Interviewer: The target is the TonB C-terminal domain-containing protein from a Gemmatimonadales bacterium.

Target sequence: MGPGSGRGAGEGGAIRPPELRDLAFPFDNPPKELRGASLDVTFWVRMDGRVERYRVQPQITDRGYARKFDEVIRAFRFTPARAPDGSRIAGTTTVTFTLPGKRSS

Starting binder: NDKKLSKKVRRLLRERVRALVRAVREGKSPEEVKAIAREIIRLILENELYDSAMFYVQILMNQALQSNNRAKMLRLAERAYKKVEEYLAKQ

The predicted pose of the binder on its target:
Amino acid sequence: MGPGSGRGAGEGGAIRPPELRDLAFPFDNPPKELRGASLDVTFWVRMDGRVERYRVQPQITDRGYARKFDEVIRAFRFTPARAPDGSRIAGTTTVTFTLPGKRSS
Amino acid sequence: NDKKLSKKVRRLLRERVRALVRAVREGKSPEEVKAIAREIIRLILENELYDSAMFYVQILMNQALQSNNRAKMLRLAERAYKKVEEYLAKQ
């Protein structure tokens, strides 16, 4: 069985996913194609709450913005996932947000 | 920052996060709570509140939209309320 499979019982028996702490930095203005876009970002979060890796949908193809986005995203910090016995484990979580929209000038 | 947030938007944002916390504490249905969370997101987006604090609130509200767990929704609402009050105090 892969990680997390077969465990789905109540709150005391379920894996508690990582939770985003605070957000220190805003995102820079995105390129035209991504202004106002709704993004789903899946994080693989280490036991220490740091980002191991992530996947963003839709993909960011602008190299300059992808670099800036990566810097902000990797600065995210989470509470670690918790196994049913309360121990820290690696885990995943998906957050959703909308990037800055179009400005009139 | 020098962004001028109107007194109306400040009042509405504060009122909505207070209403969110109250709705969860009073045991309103998840659907009623989510409606308020959507209103908060709408206020943030319509008024272009792109500060990190408001992105954090937006993320919390989206998480509330994905939950029916009252304890989690209360935690999210209280964190959003605290963050909004801190944000407005600096405006």

All structures and binding outcomes here are predictions, with no measurements behind them.

What does the first trial, S52D, do?

Designer: It is predicted to diminish binding sharply. Ser52, in binder helix 3, hydrogen-bonds to the target's Leu23 backbone and nestles against Leu23, Phe25 and Pro26. Aspartate bonds to the Phe25 backbone instead and loses Leu23 and Pro26. A charge probably suits this greasy loop poorly.

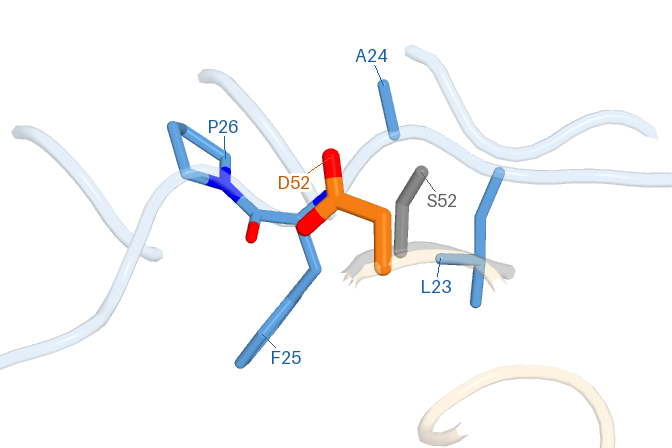
S52D, with the old side chain gray, the new one orange, and target Leu23 to Pro26 blue. Here and below, any dashes link polar atoms that lie close in one sampled model; the text follows the consensus of the predictions, so the two can differ.

Interviewer: And R79W, in helix 4?

Designer: The modelled interface deteriorates badly. Arg79 forms a salt bridge with target Glu19 and a hydrogen bond to the Leu20 backbone. Tryptophan cannot supply that charge, which may be why the variant has no reliable placement.

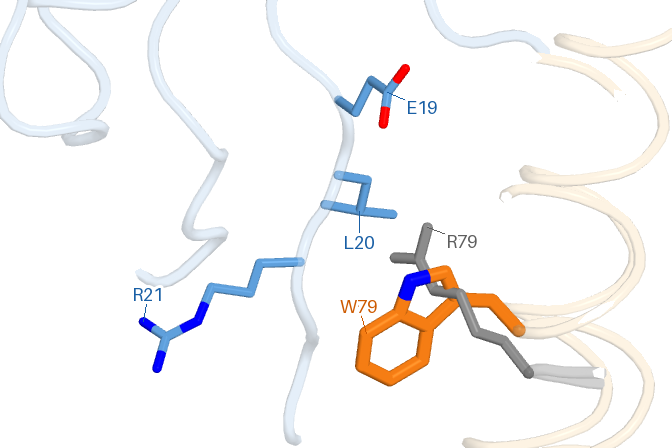
R79W beside target Glu19, Leu20 and Arg21.

Interviewer: What about Q66R, in helix 3?

Designer: Predicted binding is essentially unchanged. Gln66 only grazes target Thr94 and Thr96, while arginine pairs with Asp40 and hydrogen-bonds to Thr96. The added contacts bring no evident benefit, so the starting design remains the running best.

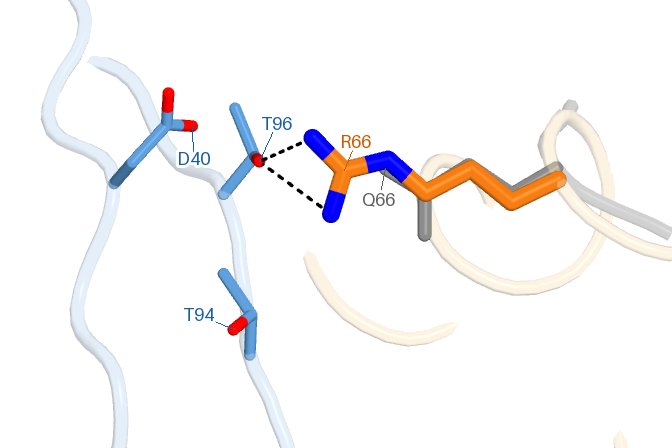
Q66R with target Asp40, Thr94 and Thr96.

Interviewer: How does K83E fare?

Designer: It is predicted to diminish binding greatly. Lys83, in helix 4, makes a salt bridge with target Asp22. Glutamate would presumably repel that residue, and the binder's position becomes uncertain.

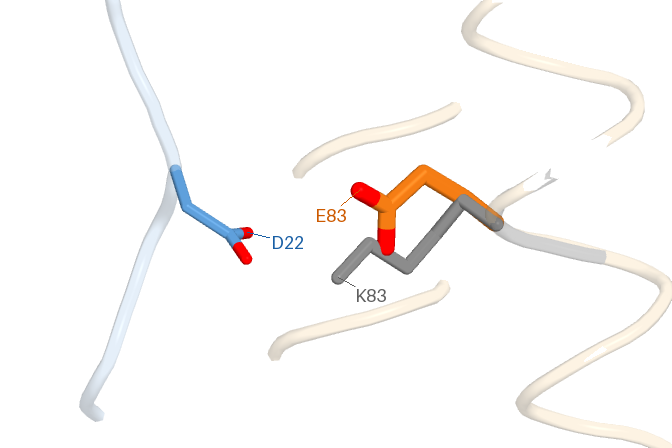
K83E near target Asp22, with the variant laid onto the earlier design's pose.

Interviewer: Suppose Q58F and R75Y come together?

Designer: The modelled interface deteriorates severely, leaving no dependable docking. Gln58, in helix 3, lies against target Phe97 and Thr98 and hydrogen-bonds to the Thr98 backbone. Arg75, in helix 4, pairs with target Glu19, though close to the like-charged Arg16. Either loss could be responsible.

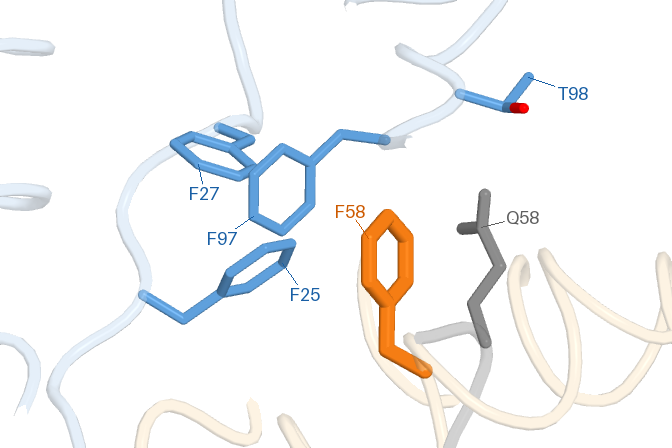
Q58F among target Phe25, Phe27, Phe97 and Thr98.

Interviewer: And Q66N with K83L?

Designer: This pair is predicted to diminish binding steeply, and the new contacts are uncertain. Binder Gln66 has little contact to lose, so I suspect the missing bridge from Lys83 to target Asp22, although neither mutation is isolated.

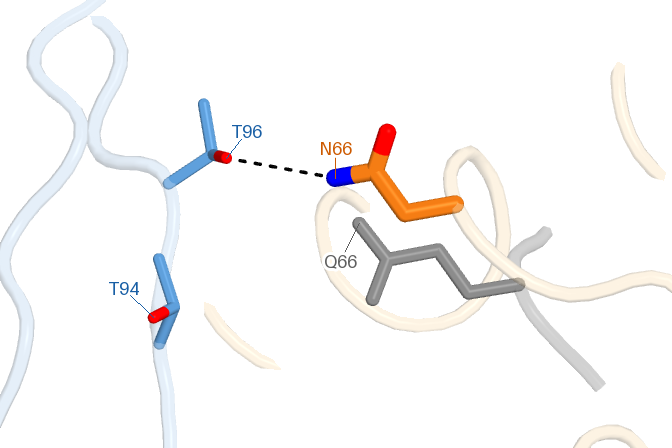
Q66N beside target Thr94 and Thr96.

Interviewer: What happens with I59A?

Designer: The modelled interface deteriorates markedly. Ile59 reaches from helix 3 to target Leu20, Val95 and Phe97. Alanine scarcely reaches them, probably leaving a hydrophobic gap. Binder Gln58 also loses its contact with Phe97, and binder Glu48 its salt bridge to target Arg103.

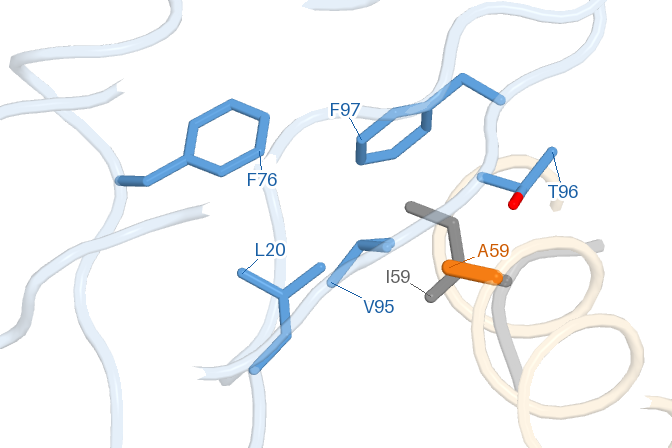
I59A facing target Leu20, Val95 and Phe97.

Interviewer: How about L45T plus S52L?

Designer: Together they are predicted to diminish binding. Leu45, in helix 2, rests on target Thr98, which threonine only brushes. Leucine at 52 still lies along the target loop but lacks the hydrogen bond to Leu23, and binder Tyr56 and Lys83 both lose target Asp22. The blame cannot be divided.

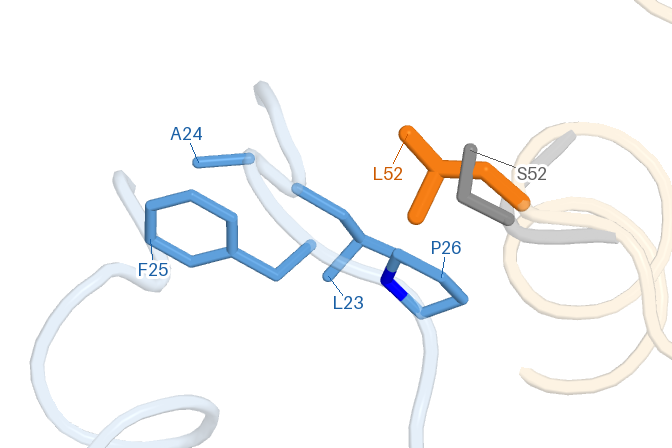
S52L against target Leu23, Ala24, Phe25 and Pro26.

Interviewer: What does R79E do?

Designer: The modelled interface deteriorates drastically, with no trustworthy arrangement of the complex. An acid replaces the arginine paired with target Glu19. As with tryptophan, the positive charge is gone, and here repulsion may add to the cost.

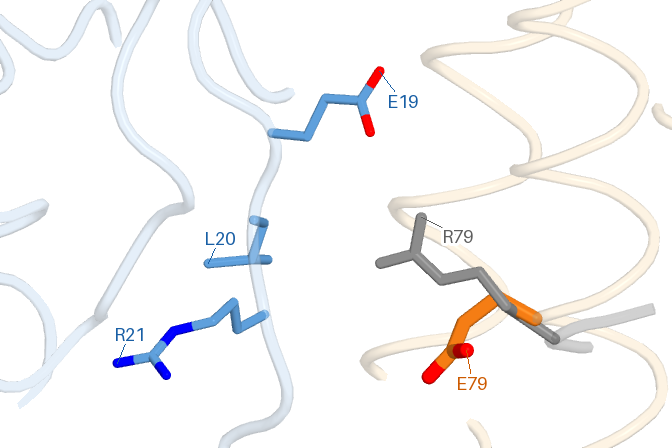
R79E beside target Glu19, Leu20 and Arg21.

Interviewer: And Y56R combined with R79A?

Designer: They are predicted to diminish binding heavily. Tyr56, in helix 3, spans target Leu20 through Leu23 and hydrogen-bonds to the Arg21 backbone. Arginine holds only Leu20, Ala79 makes no lasting contact, and the binder shifts. Losing the broad aromatic surface and losing the bridge to target Glu19 could both matter.

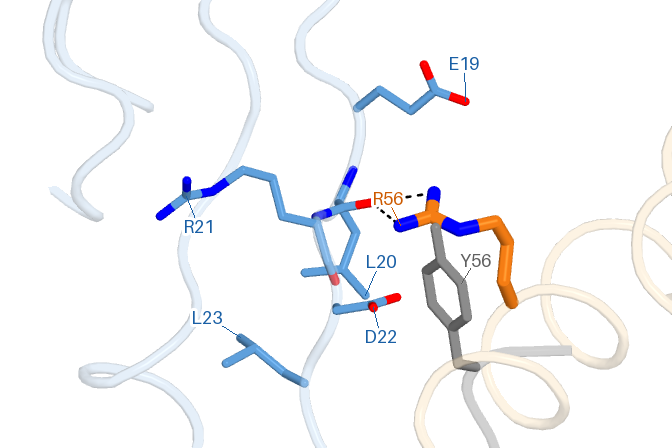
Y56R along target Glu19 to Leu23.

Interviewer: What comes of L45V?

Designer: The modelled interface deteriorates. Valine still meets target Thr98, but binder Glu48, Tyr50 and Ser52 lose their respective contacts with target Arg103, Gly101 and Phe25. The shorter, beta-branched side chain may alter how the neighbouring binder loop sits.

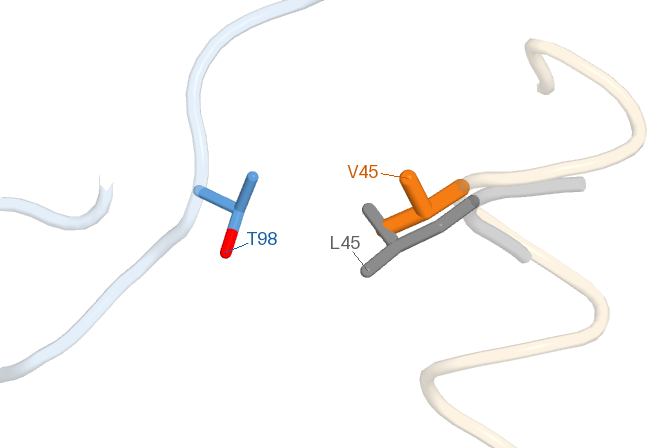
L45V next to target Thr98.

Interviewer: What about two loop mutations, L49I and N69D?

Designer: The combination is predicted to diminish binding. Position 49 has no persistent target contact either way, while Asp69 gives up asparagine's hydrogen bond to target Glu11. The binder moves, its Phe55 gaining target Phe25 as the links to Arg103 and Gly101 disappear. The contacts don't reveal which mutation causes this.

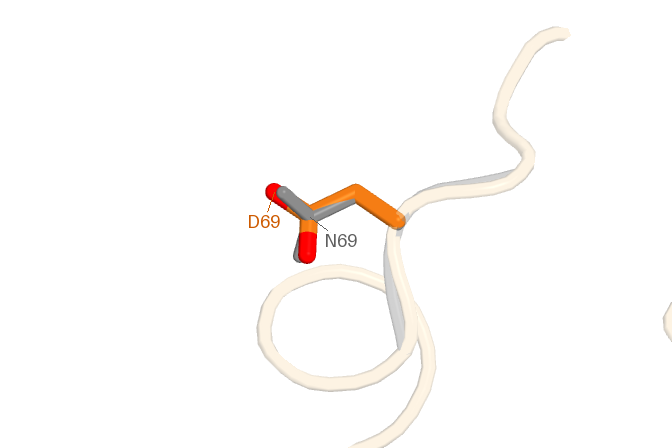
N69D, with the old binder laid onto the new pose and no target residue near enough to draw.

Interviewer: And Q58M?

Designer: The modelled interface deteriorates greatly, and the binder cannot be placed with confidence. Methionine is about as long as glutamine but cannot donate a hydrogen bond to the target's Thr98 backbone. Nor can the phenylalanine tried earlier, which suggests the amide matters.

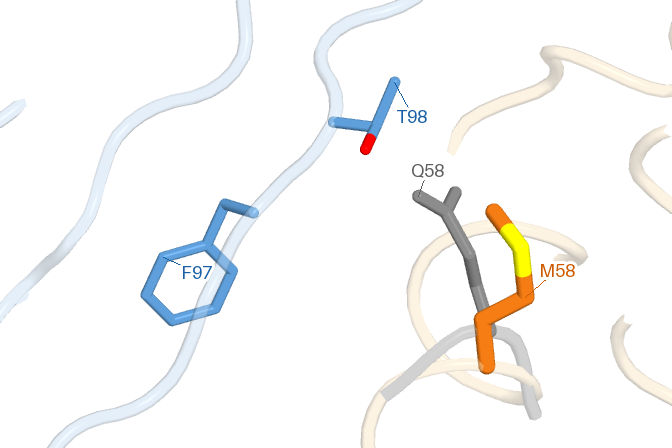
Q58M beside target Phe97 and Thr98.

Interviewer: How do Y50F and N69D fare together?

Designer: They are predicted to boost binding, and both enter the running best. In the binder loop, Tyr50 touches target Pro100 and hydrogen-bonds to the Gly101 backbone. Phenylalanine drops that bond and lies against both Leu99 and Pro100, while binder Glu48 switches its salt bridge from target Arg103 to Lys102. Asp69 again loses target Glu11. The added nonpolar contact is a plausible cause, but Y50F is never tried alone.

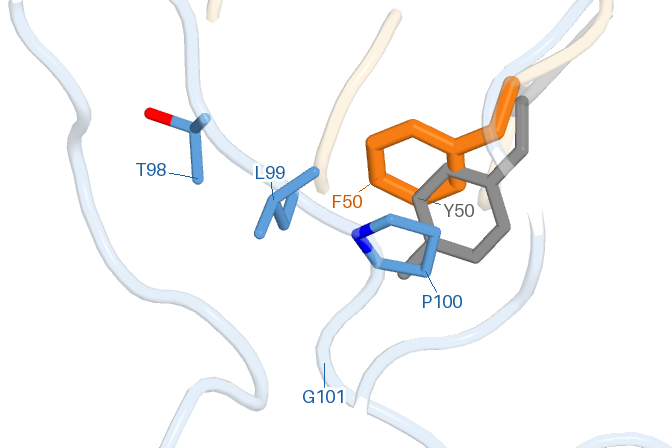
Y50F by target Leu99, Pro100 and Gly101.

Interviewer: On that design, what do S52V and Q66Y do?

Designer: The modelled interface deteriorates, so neither is kept. Tyr66, like glutamine, merely skims target Thr96. Val52 keeps the loop packing but loses the hydrogen bond to target Leu23, and binder Tyr56 and Lys83 let go of target Asp22. This echoes the trial containing S52L, hinting that serine's small size and hydroxyl help seat the binder.

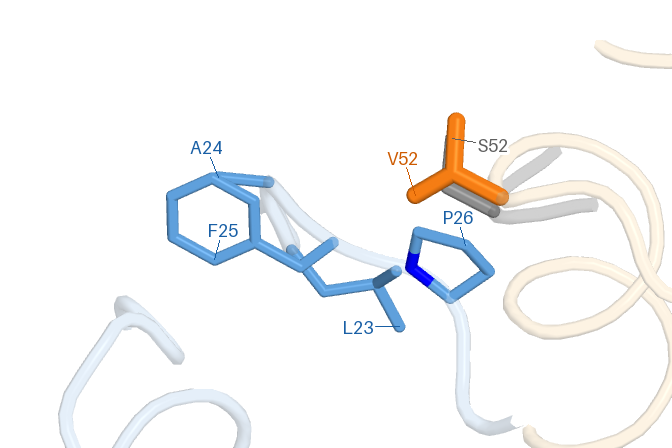
S52V against target Leu23, Phe25 and Pro26.

Interviewer: And F55M, in helix 3?

Designer: The modelled interface improves, and Met55 joins the running best. Phe55 contacts target Phe27 and Phe97. Methionine keeps both and adds Pro26, perhaps because a flexible hydrophobic chain fits between loop and strand more easily than a rigid ring.

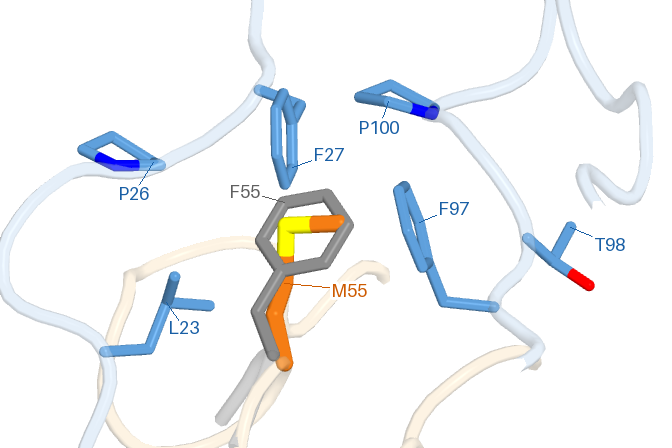
F55M among target Pro26, Phe27 and Phe97.

Interviewer: What does Q66R do in this background?

Designer: Predicted binding again stays about level, so Gln66 remains. Arginine replaces a glancing touch on target Thr96 with a hydrogen bond and bridges to Asp40. The cost of shedding water and immobilising a long side chain may cancel those gains.

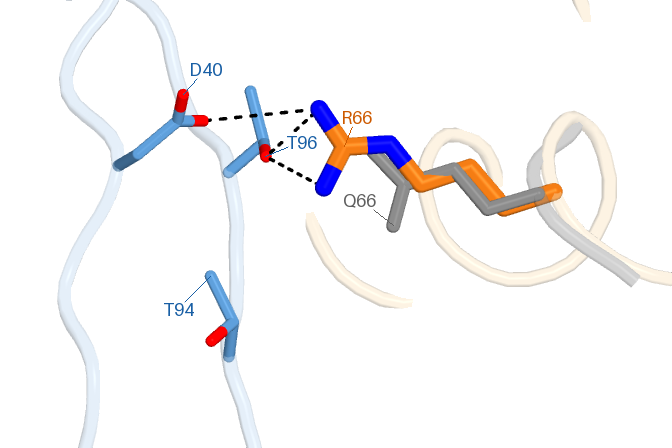
Q66R near target Asp40, Thr94 and Thr96.

Interviewer: Which design is best overall?

Designer: The one carrying Y50F, F55M and N69D. Its modelled interface is confidently predicted and improves greatly on the start.

Final binder: NDKKLSKKVRRLLRERVRALVRAVREGKSPEEVKAIAREIIRLILENELFDSAMMYVQILMNQALQSNDRAKMLRLAERAYKKVEEYLAKQ

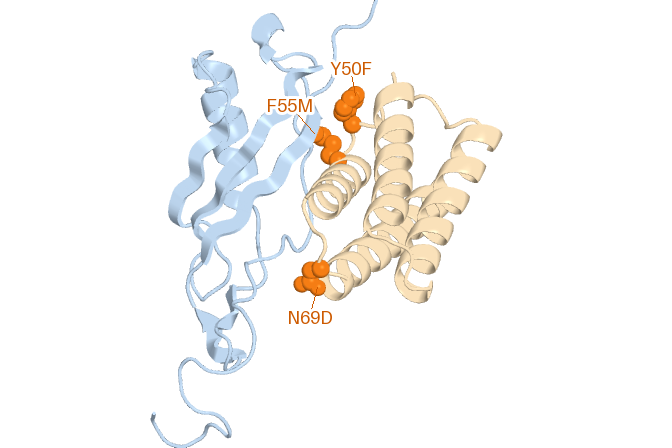
The final complex, with the target pale blue, the binder pale orange, and the Y50F, F55M and N69D side chains as orange spheres.

Interviewer: So what does this target want from a binder?

Designer: The predictions favor a hydrophobic centre: binder Ile59 against target Leu20, Val95 and Phe97, flexible Met55 against Pro26, Phe27 and Phe97, Leu45 on Thr98, and Phe50 on Leu99 and Pro100.

Around it, they favor side chains that hydrogen-bond to the target's backbone: small Ser52 to Leu23, aromatic Tyr56 to Leu20 and Arg21, and the amides Gln58 and Asn62 to Thr98 and Thr96, though Asn62 is never varied. They also favor positive charges on helix 4, with Arg75 and Arg79 facing target Glu19, and Lys83 facing Asp22.

They argue against removing or reversing the charges at binder positions 79 and 83, shortening 45 or 59, and replacing Ser52 or Gln58. An extra salt bridge from position 66 offers no clear predicted gain.